# Side-chain requirements for an antibody Fv against an Ig-like domain

A phenylalanine on a β-strand, flanked by small hydrophobic residues and polar loops, distinguished the site examined here. The target was an Ig-like domain-containing protein from Eupercaria, and the binder was an antibody Fv. All structures and effects on binding came from computation rather than experiment.

Target sequence: MELLPLLCLCLLTRSGVTSAQTNGPAPITVEEDRYVMLPCSLSNKEDITSGVFDWKKDGADAFFYANGQHSNTGRGGQIQQFKGRVFHFEDELKHGNASIIITNTKVADSGNYTCYFPKLQPPQTFKIELVVGEYVH

Starting Fv: VH: EVQLVESGGGLVQPGGSLRLSCAASGFTLDKNYISWVRQAPGKGLEWVASIEPKKGGTDYADSVKGRFTISADTSKNTAYLQMNSLRAEDTAVYYCARRAGYDVDLDLWGQGTLVTVSS VL: DIQMTQSPSSLSASVGDRVTITCRASQDIKFLPAWYQQKPGKAPKLLIYSAKNLYSGVPSRFSGSGSGTDFTLTISSLQPEDFATYYCQQDYDSPATFGQGTKVEIK

Modelled complex:
């Protein structure tokens, strides 16, 4: 006779009810020494391969992309903290996807990230909070 | 061949109106951004307005906001600049130029059309 | 607004000279600036995009460099057809802005 409470719990857990209806974005949480994707996609899925997007952490340069040149090709500034650890999805650019992966995550990577599209009319900004915690056993 | 051709320039009195056209050939407007850039006699270049023809998103310089309206008719492959309440300082050669998608450069320019605002 | 300041306003040089024009942005514009050439009575033509990339059909004597706020256009060996006014432009942030231009005169 416990089926009804269990079914209710399953529906709540599937819906992600704890943070699904907040007006602010839920933080992304990851352990240190892992990897994390920071999502940023245009809803219209327009091809941005020849476009511009600019990721900052607390106002500092995390990853910059313009028309095939980017932080990992030595272009567009990047603070030392991120050098060699941040990657974009090349094959997803044609679908409007400017998401990045941060590898080898560090507690210092925690902060407020922005993904900025300056060449849209109007320009668009997406915001994400990242929390990197110590290992949990 | 790929080109932009401006038309509709001329002499107009202060407070008057004029409509410029920018006809595209060899490519379609709906995958490009169109900008109007003007150059007063003996002066440098000044951006005026831009449009994304497919979605109709627009932006204007503060000096023309509320007086000028940029538009596009993708079925005619033509962009327009409606200029109202013209002032002497609007006297310039008006160029249209394109930017492909989200590119950062104006790689195709028309030859320009002269607008003279004088009493 | 991002201001673009070119230097010098004009210069005179001889055929074969190396010519350098500078452009400074009032704030960081990454590597996005473009350079345009304009001859009298003609529309501007794109020379350099993304600070250093040569546009198709532009002679290799033109080159660009810089990142952040300071940018240069270099003509390695000036030719008679290079008599023109040169403009830098940023379109990183609205409104798009141009430098005031640099007039290059051939002696």
């Amino acid at each position: 006779m416990e089926l009804l409470p269990l079914l209710c719990l399953c529906l709540l857990t599937r819906s992600g009810v704890t943070s699904a209806q907040t007006n602010g974005p839920a933080p992304i949480t990851v352990e240190e020494d892992r990897y994390v994707m920071l999502p940023c996609s245009l809803s219209n899925k327009e091809d941005i391969t020849s476009g511009v997007f600019d990721w900052k952490k607390d106002g500092a340069d995390a990853f910059f992309y313009a028309n095939g040149q980017h932080s990992n090709t030595g272009r567009g500034g990047q603070i030392q903290q991120f050098k060699g650890r941040v990657f974009h999805f090349e094959d997803e650019l044609k679908h409007g996807n400017a998401s990045i992966i941060i590898t080898n995550t560090k507690v210092a990577d925690s902060g407020n990230y922005t993904c900025y599209f300056p060449k849209l009319q109007p320009p668009q900004t997406f915001k994400i909070e990242l929390v990197v915690g110590e290992y949990v056993h | 061949e790929v080109q932009l051709v401006e038309s509709g320039g001329g002499l107009v009195q202060p407070g008057g109106s004029l409509r410029l056209s920018c006809a595209a050939s060899g490519f379609t407007l709906d995958k490009n951004y169109i900008s109007w850039v003007r150059q007063a006699p003996g002066k440098g270049l000044e951006w005026v307005a831009s449009i994304e023809p497919k979605k109709g998103g627009t932006d204007y310089a503060d000096s023309v906001k509320g007086r000028f309206t940029i538009s596009a008719d993708t079925s005619k492959n033509t962009a327009y600049l409606q200029m109202n309440s013209l002032r002497a300082e609007d006297t310039a050669v008006y160029y249209c130029a394109r930017r492909a998608g989200y590119d950062v450069d104006l790689d195709l320019w028309g030859q320009g059309t002269l607008v003279t605002v004088s009493s | 607004d991002i201001q673009m300041t070119q230097s010098p306003s004009s210069l005179s040089a001889s055929v074969g000279d190396r010519v350098t024009i500078t452009c400074r942005a009032s704030q960081d514009i990454k590597f996005l600036p473009a350079w345009y050439q304009q001859k009298p009575g003609k529309a501007p033509k794109l020379l350099i995009y993304s600070a250093k990339n040569l546009y198709s059909g532009v002679p290799s004597r033109f080159s660009g460099s810089g990142s952040g706020t300071d940018f240069t256009l270099t003509i390695s060996s000036l030719q008679p057809e290079d008599f023109a006014t040169y403009y830098c432009q940023q379109d990183y942030d609205s409104p798009a802005t141009f430098g005031q231009g640099t007039k290059v005169e051939i002696k």

Numbering runs sequentially along each chain, without an antibody numbering scheme. Each design was built on and compared with the best so far, termed the parent.

## Light-chain CDR1 and CDR3

For heavy-chain Tyr33→Gly/light-chain Phe31→Leu, binding was expected to be weaker than the parent's. Heavy-chain Gly33 lost the tyrosine's contact with target Gln121. Light-chain Phe31 had rested against target Phe64, Ala66, Gln69, Arg75 and Gly76, whereas leucine met Val52 and Lys119 in a shifted pose. Removing either ring could explain the loss.

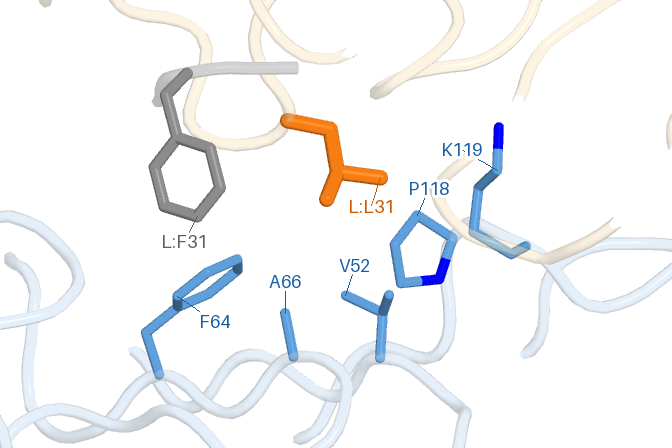
Light-chain Phe31→Leu near target Val52, Phe64 and Lys119, with the parent laid onto the new pose, the old side chain gray, the new orange and the target blue. These views use one predicted model apiece and draw its polar contacts as dashes; the text follows the consensus of the predictions, so the two can differ.

Light-chain Ser94→Ala/Pro95→Arg greatly boosted predicted affinity, and this design became the parent. Unlike the serine, light-chain Ala94 lay against target Lys119 and Gln121, perhaps because a methyl group suits their aliphatic stems. Neither residue at light-chain position 95 made a lasting contact, although replacing proline may have reshaped the loop. Elsewhere, the backbone of heavy-chain Gly57 gained a hydrogen bond to target Gln121, while bonds to target Tyr116 and the Lys119 backbone were lost.

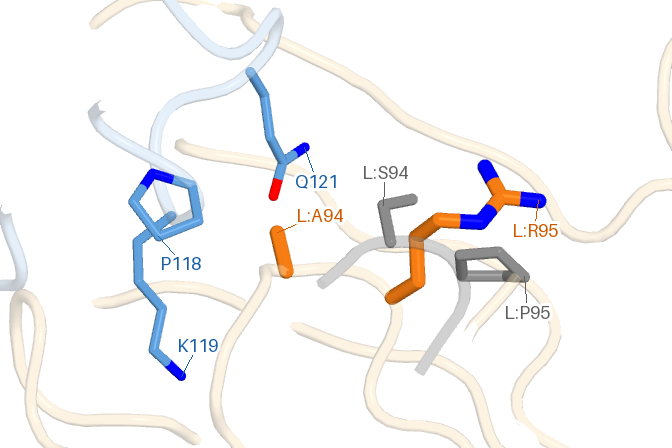
Light-chain Ser94→Ala/Pro95→Arg near target Pro118, Lys119 and Gln121, with the parent laid onto the new pose.

The computed change in binding for light-chain Asn53→Lys/Asp93→Gly was a large decrease. Light-chain Asn53 had not engaged the target, while Asp93 had leaned on target Pro118. The variant could not be placed reliably, so its contacts were unknown; glycine may have made the loop too flexible.

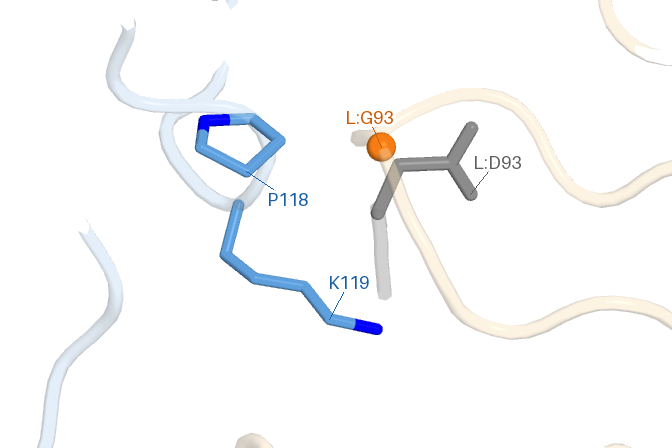
Light-chain Asp93→Gly near target Pro118 and Lys119.

## Heavy-chain CDR3 and its partner loops

With heavy-chain Tyr102→Asp/light-chain Phe31→Tyr/Asp93→Gly introduced, the Fv became a much weaker binder in the model. Heavy-chain Tyr102 had hydrogen-bonded to target Glu46 and touched Ile48, Gly51, Lys119 and Leu120. Aspartate would offer less surface and a charge unsuited to Glu46, but no dependable pose emerged to show which mutation mattered.

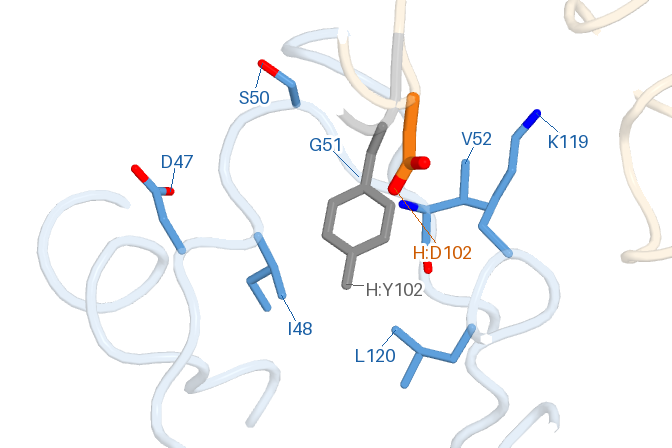
Heavy-chain Tyr102→Asp, laid onto the parent's pose, near target Ile48, Gly51 and Leu120.

Heavy-chain Tyr102→Asp/light-chain Phe31→Tyr/Lys52→Asp was predicted to render the Fv far less potent at binding. Light-chain Lys52 had sat near the similarly charged target Arg75, so aspartate could in principle have replaced repulsion with attraction. The pose was again unresolved, and any such benefit apparently failed to offset the changes to the aromatic residues.

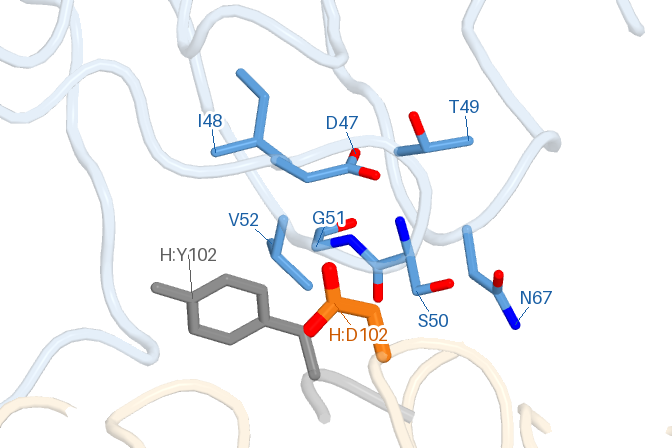
Heavy-chain Tyr102→Asp, laid onto the parent's pose, near target Asp47, Ser50 and Asn67.

For heavy-chain Tyr102→Asp/light-chain Phe31→Tyr alone, binding was expected to be far weaker than the parent's. Heavy-chain Asp102 only grazed target Ser50. Light-chain Tyr31 retained target Phe64 and Arg75 but lost Ala66, Gln69 and Gly76, and neighbouring light-chain Lys30 also released Gly76. The added hydroxyl may have unseated the ring, though the two mutations were not separated.

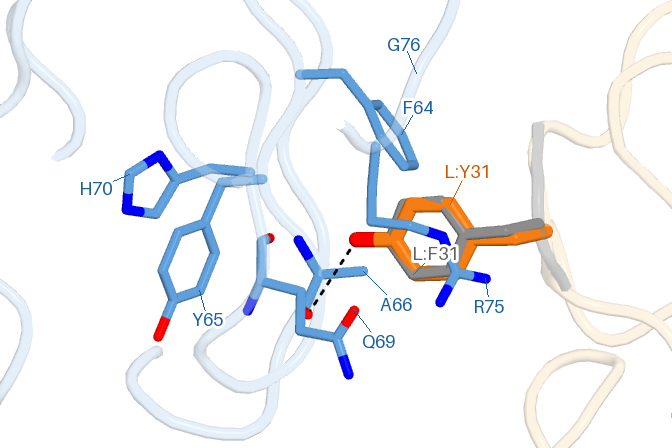
Light-chain Phe31→Tyr near target Phe64, Ala66, Arg75 and Gly76.

Heavy-chain Tyr102→Leu/light-chain Phe31→Tyr/Leu32→Asp severely compromised predicted affinity. Heavy-chain Leu102 touched target Ser50, Gly51 and Lys119 but could not hydrogen-bond to Glu46. Light-chain Leu32 had covered target Phe64 and Ala66, whereas aspartate found no stable partner. A carboxylate probably suited this hydrophobic patch poorly, although its share of the loss was unknown.

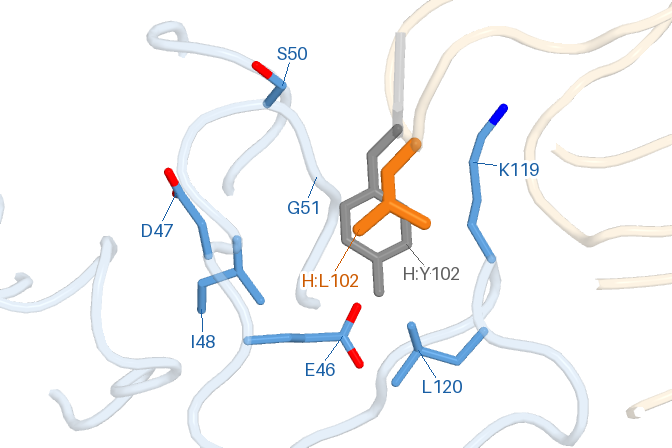
Heavy-chain Tyr102→Leu near target Glu46, Ser50, Gly51 and Lys119.

The computed change in binding for heavy-chain Tyr102→Asp/Asp103→Ser was negligible, and the parent was kept. The tyrosine's contacts disappeared, but heavy-chain Ser103 hydrogen-bonded to the backbone of target Ser50 and met Asn67, residues that Asp103 had merely brushed. Either serine compensated, or the tyrosine contributed less than its contacts implied. The latter would point to light-chain Tyr31 as the liability in the earlier pair.

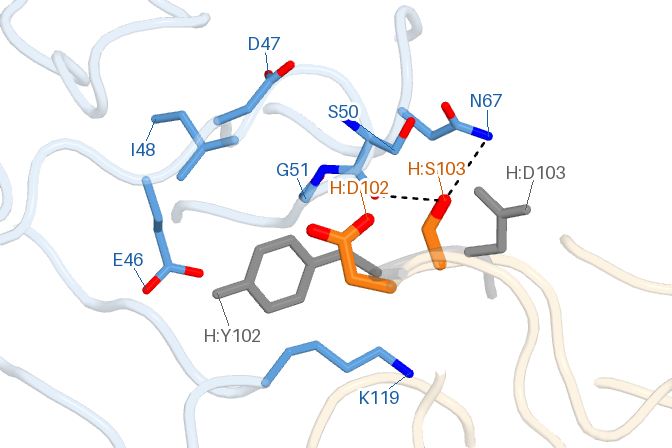
Heavy-chain Tyr102→Asp/Asp103→Ser near target Glu46, Ser50 and Asn67.

Once heavy-chain Gly57→Thr/Tyr102→Gln/light-chain Asp91→Gln was introduced, the Fv became a tighter binder in the model, and all three mutations were carried forward. Heavy-chain Thr57 kept the backbone hydrogen bond to target Gln121, added one to that residue's main chain and nestled against it. Light-chain Gln91 exchanged a salt bridge with target Lys119 for a hydrogen bond, preserving its own backbone bond to the lysine. Heavy-chain Gln102 touched only target Ser50, so the fuller hold on Gln121 was a plausible, though unisolated, source of the gain.

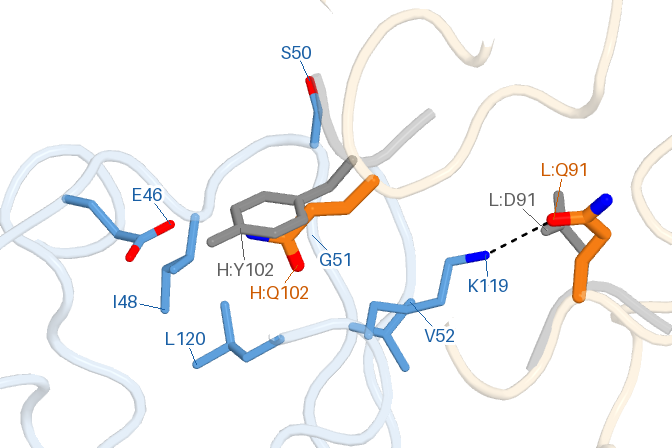
Heavy-chain Tyr102→Gln/light-chain Asp91→Gln near target Glu46, Ser50 and Lys119.

## The target's Phe64 patch and Pro118–Gln121 loop

For light-chain Phe31→Tyr/Asn53→Lys, binding was expected to be weaker than the new parent's. Light-chain Tyr31 kept the phenylalanine's contacts and added hydrogen bonds to the backbones of target Ala66 and Gln69, while light-chain position 53 remained disengaged. The new bonds may not have repaid the cost of stripping water from the hydroxyl. Heavy-chain Thr57 also lost its bond to the target Gln121 backbone.

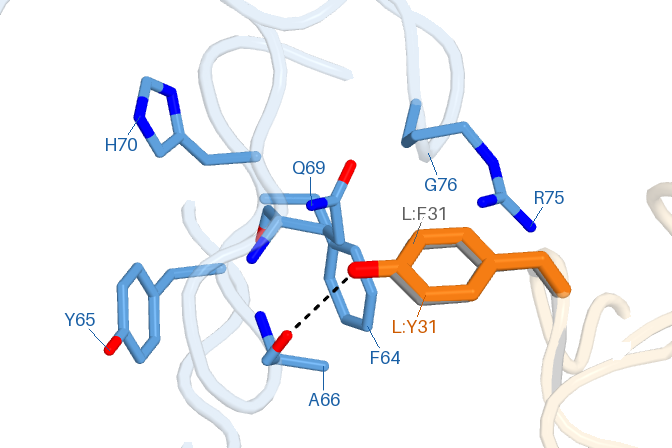
Light-chain Phe31→Tyr near target Phe64, Ala66 and Gln69.

Heavy-chain Gln102→Asp/light-chain Lys52→Asp/Gln91→Asp compromised predicted affinity. Heavy-chain Asp102 still touched target Ser50, and light-chain Asp52 and Asp91 formed salt bridges with target Arg75 and Lys119, respectively. However, heavy-chain Thr57 lost its hydrogen bonds to target Gln121, and light-chain Asp93 its backbone bond to Lys119. The charge pairs seemed to be worth less than that network.

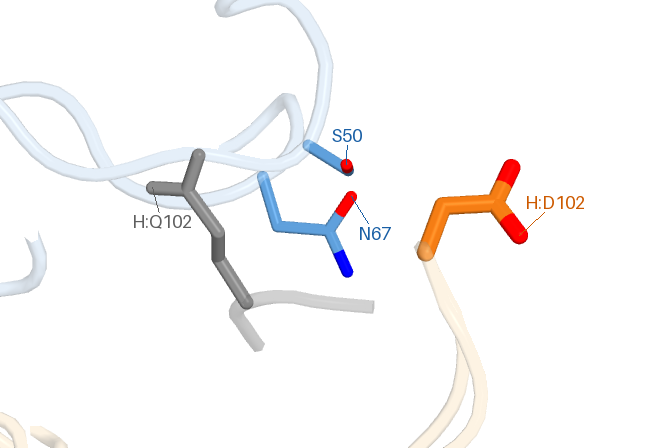
Heavy-chain Gln102→Asp near target Ser50 and Asn67, with the parent laid onto the new pose.

The computed change in binding for heavy-chain Lys31→Ser/light-chain Phe31→Tyr was a large decrease. The heavy-chain position made no persistent contact before or after. Light-chain Tyr31 lost target Ala66 and Gln69, and light-chain Asp93 lost its backbone bond to target Lys119. Poorer seating of the ring was a likely contributor, though an indirect effect of the serine remained possible.

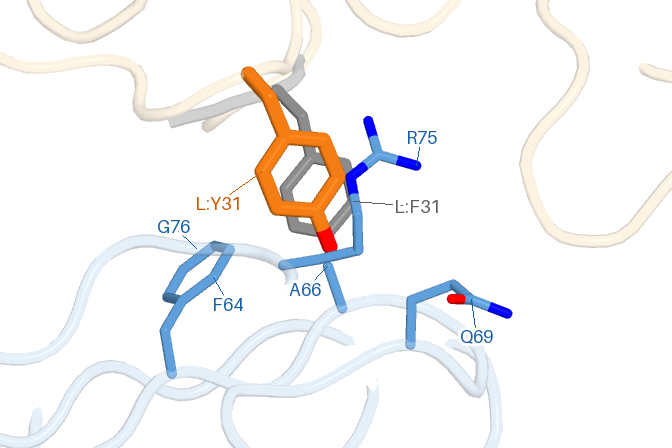
Light-chain Phe31→Tyr near target Phe64, Gln69 and Arg75.

With heavy-chain Lys55→Ser/Thr57→Asp/light-chain Ala94→Thr introduced, the Fv became a weaker binder in the model. Heavy-chain Ser55 gave up the salt bridge with target Glu46, and heavy-chain Asp57, lacking threonine's hydroxyl donor, lost the bond to the target Gln121 backbone. Light-chain Thr94 still met target Lys119 and Gln121 but lacked alanine's main-chain hydrogen bond with Pro118, possibly because its branched side chain shifted the loop. Any of these losses could have contributed.

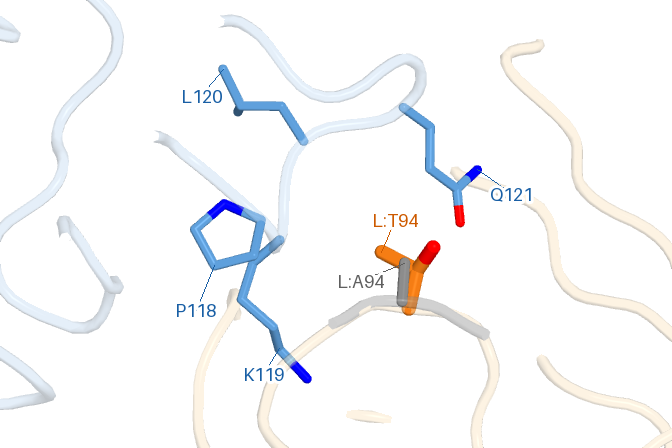
Light-chain Ala94→Thr near target Pro118, Lys119 and Gln121.

Heavy-chain Gln102→Asp/light-chain Phe31→Tyr was predicted to leave the Fv far less potent at binding. Heavy-chain Asp102 kept target Ser50 and gained a backbone hydrogen bond to Asn67. That gain was apparently outweighed as light-chain Tyr31 withdrew from target Ala66 and Gln69 and heavy-chain Thr57 lost its hydrogen bonds to target Gln121.

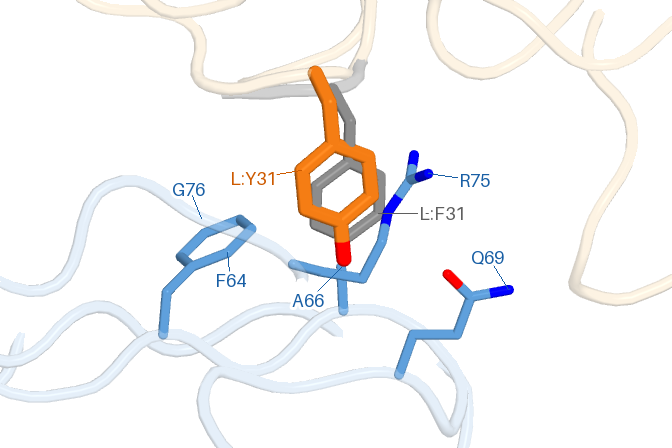
Light-chain Phe31→Tyr near target Phe64, Ala66 and Gly76.

For heavy-chain Leu29→Phe/light-chain Phe31→Tyr, binding was expected to be weaker than the parent's. Heavy-chain position 29 stayed out of the interface. Light-chain Tyr31 retained the ring's contacts and bonded to the backbones of target Ala66 and Gln69, while heavy-chain Asp105 gained a salt bridge with target Lys119. These contacts did not explain the decline.

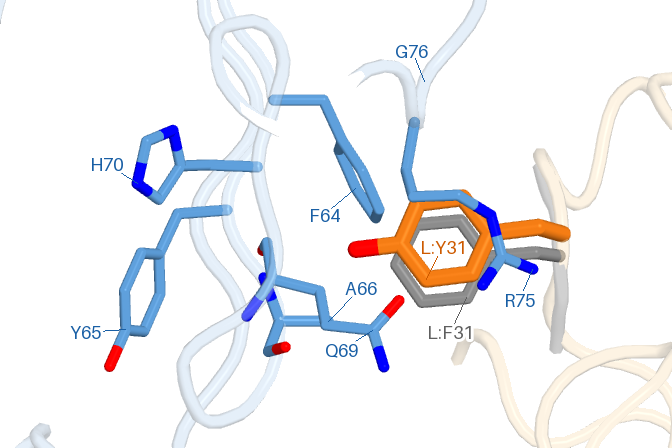
Light-chain Phe31→Tyr near target Ala66, Gln69 and Arg75.

Heavy-chain Ile51→Asn/Arg99→Gln/light-chain Ala94→Trp reduced predicted affinity. Heavy-chain Asn51 lost a marginal contact with target Gln121, and heavy-chain Gln99 removed a like charge beside target Lys119 but scarcely reached it. Light-chain Trp94 bonded to the backbone of target Lys119 instead of Pro118, and heavy-chain Thr57 lost its hydrogen bonds to Gln121. The bulky indole may have disturbed the fit around this loop.

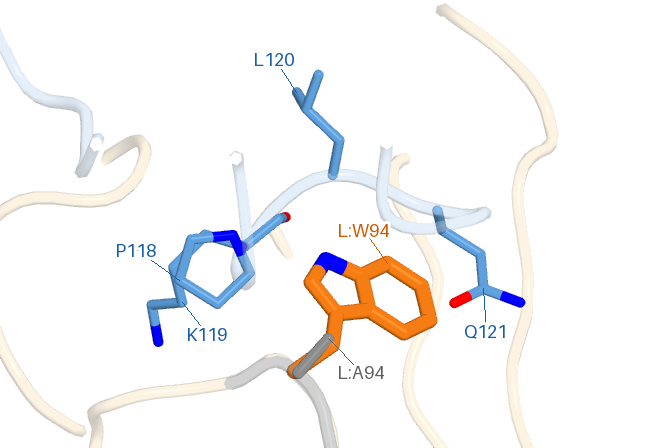
Light-chain Ala94→Trp near target Pro118, Lys119 and Gln121.

## The interface as a whole

The best design carried heavy-chain Gly57→Thr/Tyr102→Gln and light-chain Asp91→Gln/Ser94→Ala/Pro95→Arg. It had a confidently modelled interface and was predicted to bind far better than the starting Fv.

Final Fv: VH: EVQLVESGGGLVQPGGSLRLSCAASGFTLDKNYISWVRQAPGKGLEWVASIEPKKGTTDYADSVKGRFTISADTSKNTAYLQMNSLRAEDTAVYYCARRAGQDVDLDLWGQGTLVTVSS VL: DIQMTQSPSSLSASVGDRVTITCRASQDIKFLPAWYQQKPGKAPKLLIYSAKNLYSGVPSRFSGSGSGTDFTLTISSLQPEDFATYYCQQQYDARATFGQGTKVEIK

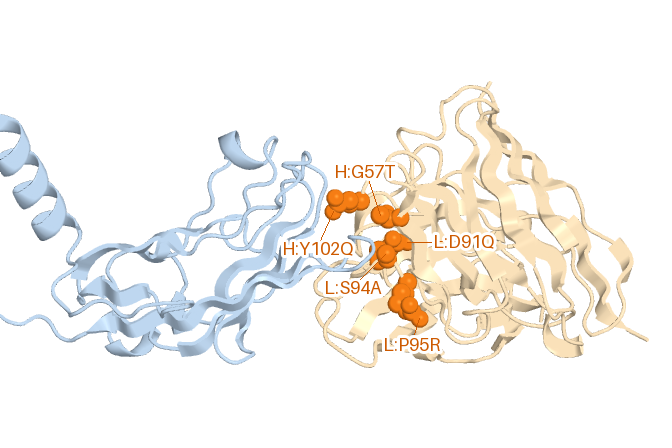
The final complex, with the target pale blue, the binder pale orange and side chains that differ from the start as orange spheres.

The predictions favored a binder that held two regions of the target. At the Pro118–Gln121 loop, they favored compact side chains and backbone hydrogen bonding: alanine at light-chain 94 and threonine at heavy-chain 57, accompanied by light-chain Gln91, Asp93 and the non-contacting Arg95. At the Phe64 patch, they favored nonpolar cover from light-chain Phe31 and Leu32, supported by light-chain Tyr92. Light-chain Lys30 and heavy-chain Lys55 supplied salt bridges to target Asp61 and Glu46, respectively, whereas heavy-chain 102 did not need to be aromatic.

The predictions disfavored designs with tyrosine or leucine at light-chain 31, aspartate at light-chain 32, glycine at light-chain 93, or threonine or tryptophan at light-chain 94. Because mutations always came in groups, these preferences remained inferences. Overall, the models favored preserving close nonpolar fit and the hydrogen bonds around target Lys119 and Gln121 over adding salt bridges at their expense.